# Mutating a nanobody against a Klebsiella glycosyltransferase

The target was a glycosyltransferase family 32 protein from Klebsiella pneumoniae.

Target sequence: MIPKIIHCIWLGGRELPALERKCIESWSIYNPDYKVIIWDEKNLVINDPEYNSAYEKKQWAYCADLARMKILYEYGGFYLDTDMEAIASFDNLLSYSFFAGKEDDEMINGAILGAEKDMNLYFLFMKK

Starting nanobody (VHH), numbered sequentially along the chain: EVQLVESGGGLVQAGGSLRLSCVASGITLDRYNMAWYRQPPGNERDWVATIADDITFYADSVKGRFTVSRDNAKNTLYLQMNSLEPEDTATYYCWDSLYSIWGQGTLVTVSS

Co-folded model of the target and the binder:
Amino acid sequence: MIPKIIHCIWLGGRELPALERKCIESWSIYNPDYKVIIWDEKNLVINDPEYNSAYEKKQWAYCADLARMKILYEYGGFYLDTDMEAIASFDNLLSYSFFAGKEDDEMINGAILGAEKDMNLYFLFMKK
Amino acid sequence: EVQLVESGGGLVQAGGSLRLSCVASGITLDRYNMAWYRQPPGNERDWVATIADDITFYADSVKGRFTVSRDNAKNTLYLQMNSLEPEDTATYYCWDSLYSIWGQGTLVTVSS
Repeated sequence: MIPKIIHCIWLGGRELPALERKCIESWSIYNPDYKVIIWDEKNLVINDPEYNSAYEKKQWAYCADLARMKILYEYGGFYLDTDMEAIASFDNLLSYSFFAGKEDDEMINGAILGAEKDMNLYFLFMKK
Repeated sequence: EVQLVESGGGLVQAGGSLRLSCVASGITLDRYNMAWYRQPPGNERDWVATIADDITFYADSVKGRFTVSRDNAKNTLYLQMNSLEPEDTATYYCWDSLYSIWGQGTLVTVSS
């Protein structure tokens, strides 16, 4: 089962803006028994030359693309971009081993991922 | 109203130990990241430790000496500081990741 953990990544050192805070709050409203981990430079340790290069270039979206794979591999759970609002519970998704959202009418155009721990998600690095 | 109140600071000799507390009101501590920061005199605020769910993270300068924990029933965040050094002298703040709210701080002074 996918763990009841929601991950997001916020890099660059700024405070979380009001829009993103409201999105993250919506995750808790619809998923009150899930934990939310907000990854930033302090708690995110990536020993990867490609990540480090992207970070130096301030390519935050690319940094998030690389880091979310490592986070989901190590911990499992769901990954959401901070600008994604929840409108329903994720409980129906827990029985999957892996989940990727798309142009579903109610949520996400590819900005939500769910995985069990220890899953290899290399195919997500190949979006062009 | 969201509030974070730190306590437990004081004067301690090098090699000593101290336990800081941060009591939260208006939020529950168990859902989002909580962290400890410190501001040495005349310097910028530095990150010390983060707890997210049951996962803990530490700055290299405090690894093996400091332990962050929380008691969800008491809505309280803790920082256990062992093997204190003069460089640990600072005002210690707790911090909430979602709202970016800071406590007022508690001063820790480590003397030689």

All structures were computed, and each outcome came from comparing predicted interfaces rather than from measurement.

## I to L at position 55 and S to H at position 97

The first variant combined I to L at position 55, in CDR2, with S to H at position 97, in CDR3. It was a better predicted binder and became the parent, the design on which further mutations were made.

I55 had rested against target Y75, and leucine kept that contact while also reaching target W39. S97 had only grazed target L16 and I38, whereas histidine lay against I38 and D40. Both probably filled the interface more completely, although their contributions could not be separated.

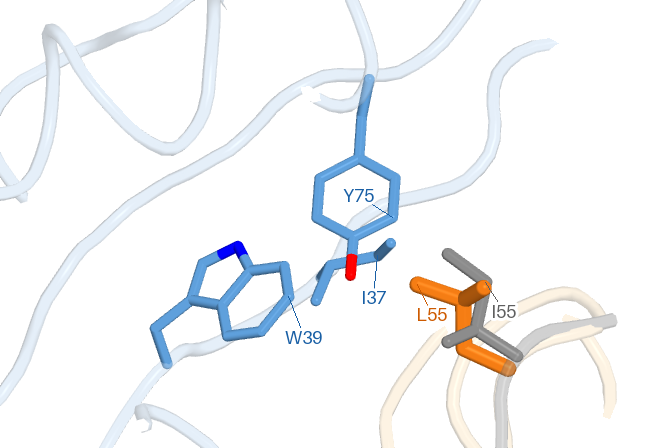
I to L at position 55, with the old side chain in gray, the new one in orange and target I37, W39 and Y75 in blue. Here and below, any dashes link polar atoms that lie close in one sampled model; the text counts only contacts that most of the models share.

## Y to N at position 32 and F to Q at position 57

With Y to N at position 32 (CDR1) and F to Q at position 57 (CDR2), predicted affinity was far lower, and the parent was kept. Y32 had touched target I24 and V36 and hydrogen-bonded to S28, while F57 lay against target W39 and N43. The variant could not be placed reliably, perhaps because small polar amides could not replace two broad rings.

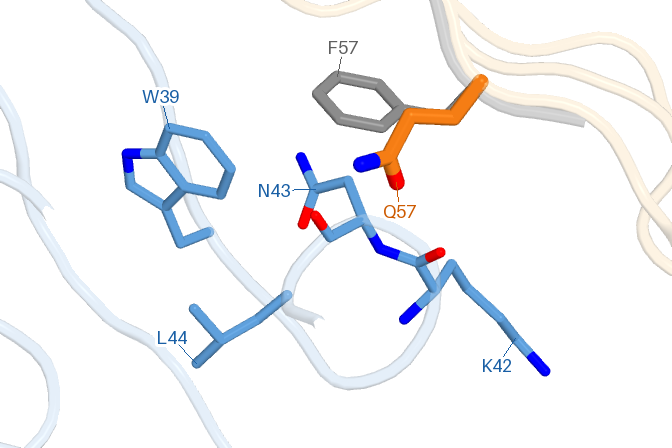
F to Q at position 57, overlaid on the parent's pose near target W39, K42 and N43.

## Y to D at position 32 and L to R at position 98

Pairing Y to D at position 32 with L to R at position 98 (CDR3) gave a much poorer predicted binder. No dependable pose emerged. In the parent, L98 sat against target R21 and I24, so arginine may have brought like charges together. Aspartate, meanwhile, would have put a charge beside the nonpolar target residues I24 and V36.

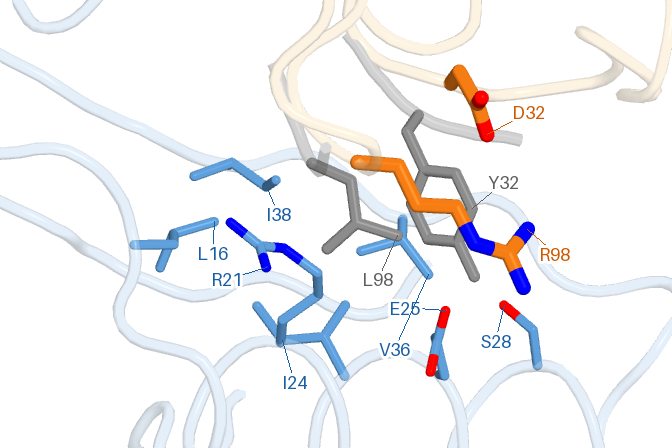
Y to D at position 32 and L to R at position 98, overlaid on the parent's pose near target R21, I24, S28 and V36.

## R to Y at position 31 and F to Y at position 57

Predicted affinity was lower after R to Y at position 31 (CDR1) and F to Y at position 57. Y31 preserved the contact with target S28 and the main-chain hydrogen bond to V36, and it added packing and a backbone hydrogen bond at target P32. Y57 still touched target N43 but lost W39. That missing aromatic contact was a plausible cause, although neither mutation was tested alone.

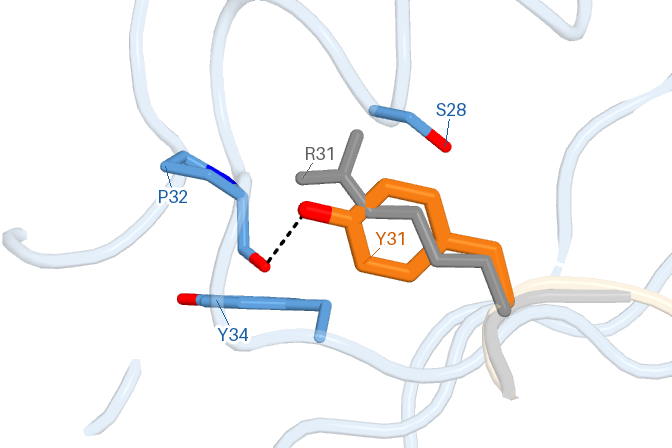
R to Y at position 31, with target S28, P32 and Y34.

## Y to H at position 32 and F to T at position 57

The variant carrying Y to H at position 32 and F to T at position 57 was a far poorer predicted binder. Its position on the target was uncertain. Histidine is smaller and more polar than tyrosine, and threonine has no ring, so the pair probably offered too little nonpolar surface to target I24, V36 and W39.

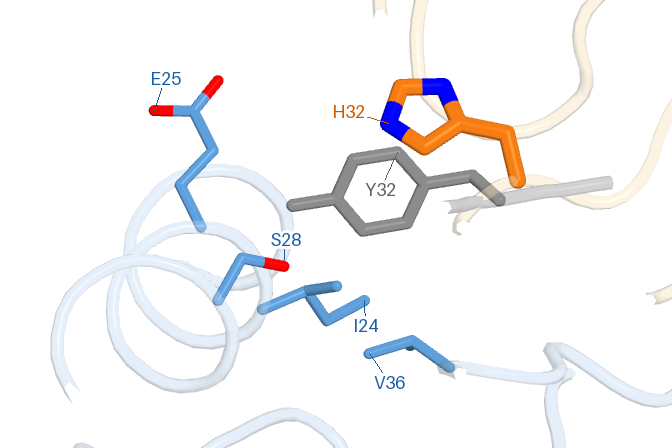
Y to H at position 32, with target I24, E25, S28 and V36.

## L to D at position 55

On its own, L to D at position 55 lowered predicted affinity sharply. Leucine had contacted target W39 and Y75, whereas aspartate merely brushed Y75. This single mutation suggested that the two target rings favored a hydrophobic partner over a short, charged side chain that is costly to remove from water.

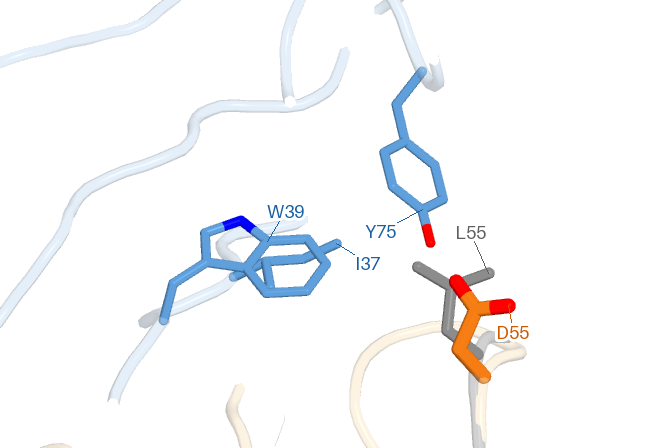
L to D at position 55, with target I37, W39 and Y75.

## Y to N at position 32 and S to G at position 100

Combining Y to N at position 32 with S to G at position 100 (CDR3) produced a much poorer predicted binder, with no trustworthy pose. Asparagine removed the ring that had met target I24 and V36. Glycine removed the side chain from a residue touching target E15 and may have loosened the loop. Either change could have been responsible.

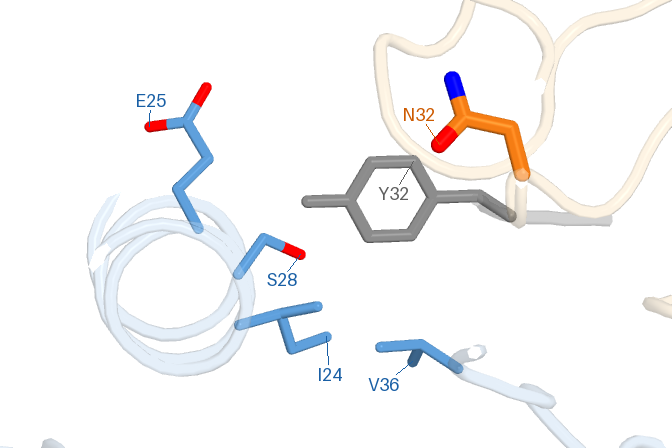
Y to N at position 32, overlaid on the parent's pose near target I24, S28 and V36.

## Y to W at position 32

The single mutation Y to W at position 32 gave higher predicted affinity, and this variant became the parent. Tryptophan retained the contact with target V36 but gave up I24 and the hydrogen bond to S28. Elsewhere, binder S100 gained a hydrogen bond to target E15, and binder R31 lost contact with target S28.

These contacts did not readily explain the gain. They did suggest that the tyrosine hydroxyl was dispensable when a large aromatic side chain remained.

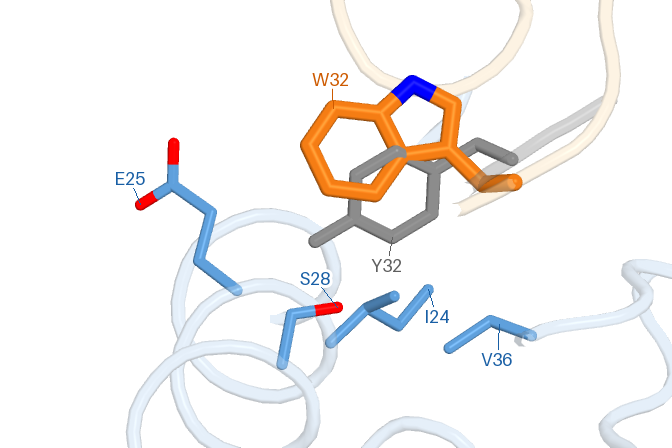
Y to W at position 32, with target I24, E25, S28 and V36.

## F to M at position 57

Changing F to M at position 57 made a far poorer predicted binder. Methionine still touched target W39 but no longer N43. Binder H97 gained a hydrogen bond to target D40 and binder L98 reached target I38, while binder D53 lost target I37 and binder S100 lost its hydrogen bond to target E15. Hydrophobicity alone seemed insufficient at position 57, where the flat, rigid phenyl ring probably fitted better than a flexible chain.

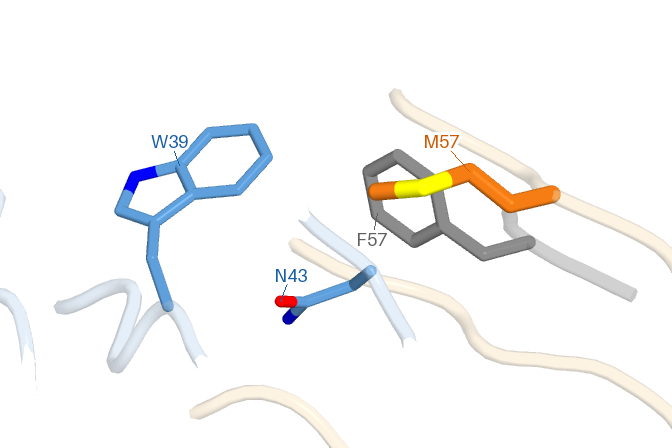
F to M at position 57, with target W39 and N43.

## N to L at position 33 and D to E at position 53

Predicted affinity fell steeply with N to L at position 33 (CDR1) and D to E at position 53 (CDR2). N33 had touched target I38 and hydrogen-bonded to its backbone, and D53 had lain against target K35 and I37. The variant adopted a different pose, with L33 against target S28 and E53 close to the like charge of target E25. A leucine side chain cannot form hydrogen bonds, so an anchor for the original pose may have been lost.

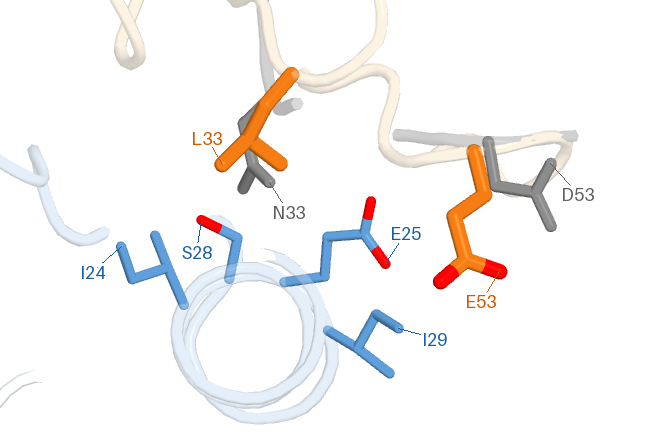
N to L at position 33 and D to E at position 53, with the parent overlaid on the new pose near target I24, E25, S28 and I29.

## R to K at position 31

After R to K at position 31, predicted affinity was essentially unchanged, and the parent kept its arginine. Lysine exchanged packing against target P32 for a hydrogen bond to that residue's backbone. The main-chain hydrogen bond to target V36 persisted, as it had with tyrosine, suggesting that this position contributed largely through its backbone.

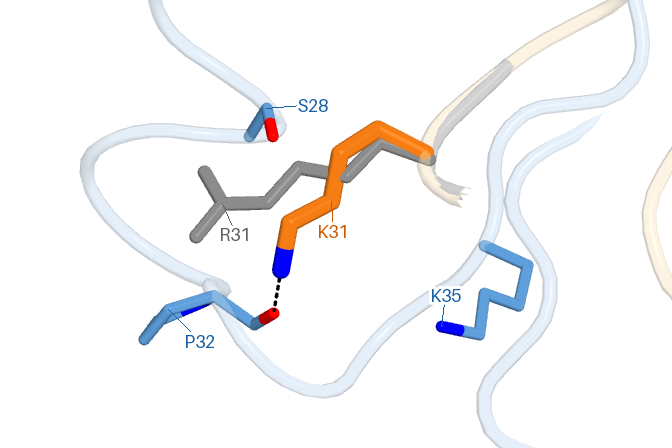
R to K at position 31, with target S28, P32 and K35.

## D to N at position 53 and Y to K at position 99

Together, D to N at position 53 and Y to K at position 99 (CDR3) yielded a better predicted binder, which became the parent. N53 touched target K35 and I37, just as aspartate had. Y99 had contacted and hydrogen-bonded to target E25, and lysine instead formed a salt bridge with it.

Binder W32 also gained contact with target S28, and binder L98 with target E25 and I38, while binder S100 lost its packing against target E15. The new charge pair was a likely contributor, but neither mutation was isolated.

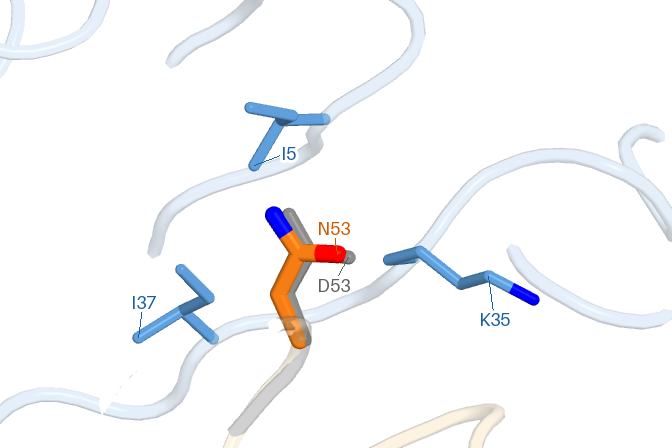
D to N at position 53, with target I5, K35 and I37.

## L to Y at position 55 and H to S at position 97

Introducing L to Y at position 55 with the reversion H to S at position 97 left predicted affinity far lower. Y55 touched target I37 and Y75 but missed W39. H97 had lain against target I38 and made a backbone hydrogen bond to target R21, whereas serine only skimmed I38. Both positions thus gave up contacts, and either loss may have mattered.

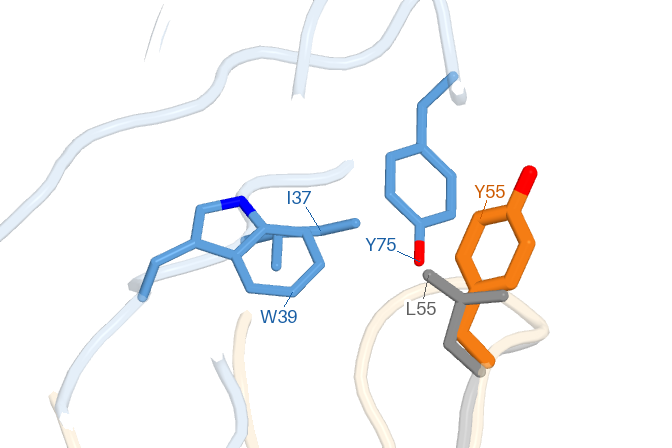
L to Y at position 55, with target I37, W39 and Y75.

## D to E at position 30 and L to F at position 98

The variant with D to E at position 30 (CDR1) and L to F at position 98 was a much poorer predicted binder and lacked a well-defined pose. D30 had formed a salt bridge with target K35, and L98 had nestled among target R21, I24, E25 and I38. Both mutations preserved chemical character but added size, which may have disturbed the salt bridge or crowded the leucine's site.

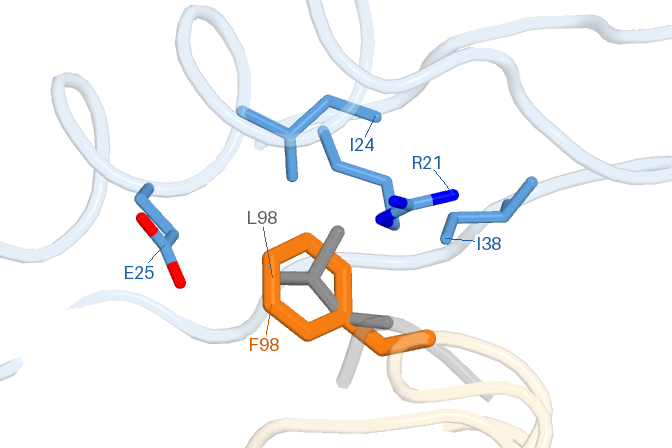
L to F at position 98, with target R21, I24, E25 and I38.

## N to W at position 53

Mutating N to W at position 53 made little difference to predicted affinity, so asparagine stayed. Tryptophan maintained the contacts with target K35 and I37 and extended to I5. The position evidently had room for a large side chain, but the added contact brought no clear benefit.

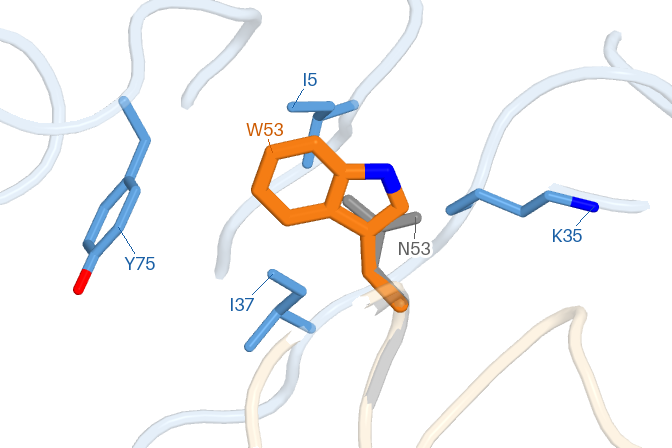
N to W at position 53, with target I5, K35, I37 and Y75.

## A to L at position 52 and L to F at position 98

Predicted affinity was far lower with A to L at position 52 (CDR2) and L to F at position 98. The complex could not be modelled with confidence. A52 had sat directly against target I37, probably with little room to spare, and phenylalanine may again have been too bulky at position 98.

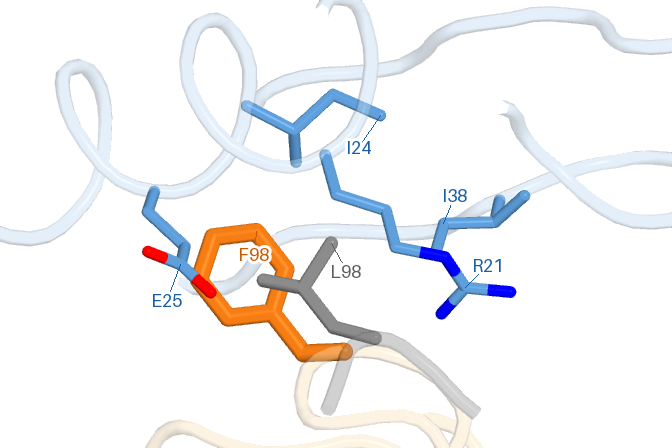
L to F at position 98, overlaid on the parent's pose near target R21, I24, E25 and I38.

## A to V at position 52 and N to L at position 53

The combination of A to V at position 52 and N to L at position 53 was a far poorer predicted binder, and its placement was unreliable. Both parent residues had touched target I37. Since position 53 had accepted even tryptophan, crowding by the branched valine was the more plausible explanation, though an unproven one.

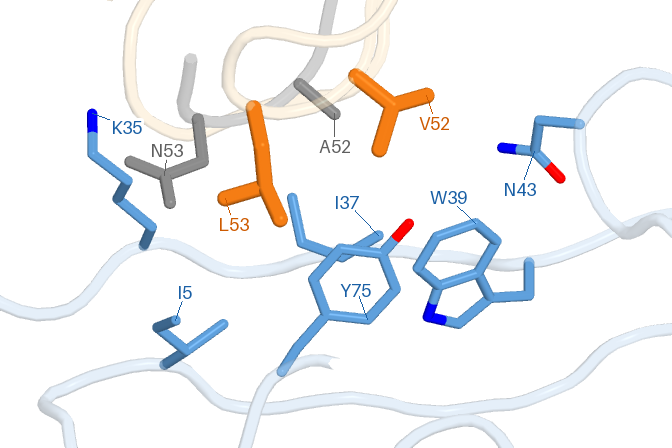
A to V at position 52 and N to L at position 53, with target K35, I37, W39 and Y75.

## L to V at position 55 and S to D at position 100

With L to V at position 55 and S to D at position 100, predicted affinity dropped greatly, and no convincing pose was found. Valine may have been too short to span target W39 and Y75. S100 had made only glancing contact with target E15 and R21, and an aspartate there could have been repelled by E15.

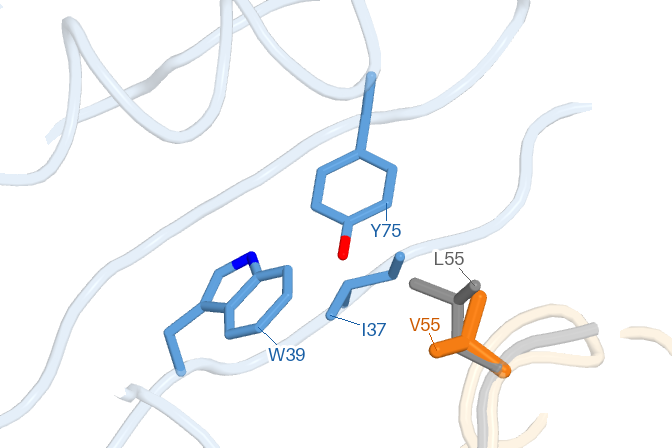
L to V at position 55, overlaid on the parent's pose near target I37, W39 and Y75.

## The resulting design

The best design overall was the parent established by D to N at position 53 and Y to K at position 99. It also carried Y to W at position 32, I to L at position 55 and S to H at position 97. It was a far better predicted binder than the starting nanobody, and its interface was modelled with confidence.

Final sequence: EVQLVESGGGLVQAGGSLRLSCVASGITLDRWNMAWYRQPPGNERDWVATIANDLTFYADSVKGRFTVSRDNAKNTLYLQMNSLEPEDTATYYCWDHLKSIWGQGTLVTVSS

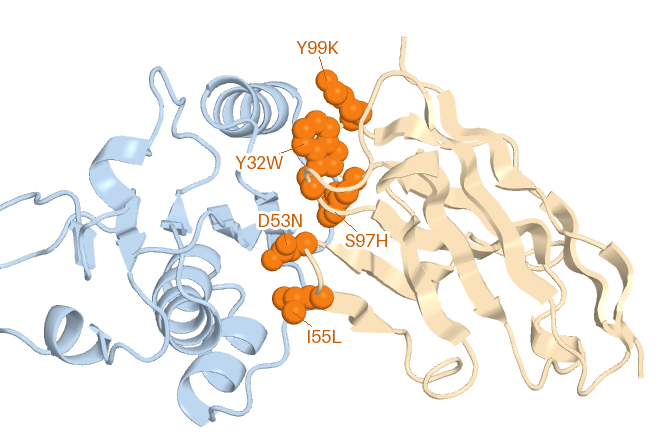
The final complex, with the target in pale blue, the binder in pale orange and the side chains that differ from the start as orange spheres.

## What the predictions favored

In CDR2, the predictions favored hydrophobic side chains of particular shapes: leucine at position 55 against target W39 and Y75, and phenylalanine at 57 against target W39 and N43. A small residue appeared preferable at 52, beside target I37, whereas 53 accepted either asparagine or tryptophan.

In CDR1, they favored a large aromatic residue at position 32, with tryptophan ahead of tyrosine. The best design also kept the salt bridge from D30 to target K35 and the hydrogen bond from N33 to the backbone of target I38. Arginine and lysine served about equally at 31, whose main chain bonded to target V36.

In CDR3, the favored combination was histidine at position 97 against target I38, leucine at 98 against the target helix bearing R21 and I24, and lysine at 99 opposite target E25.

The clearest changes to avoid, each tested alone, were aspartate at 55 and methionine at 57. With less certainty, paired mutations also argued against smaller polar residues at 32 or 57, larger ones at 52 or 98, loss of the amide at 33, and a negative charge near target E15.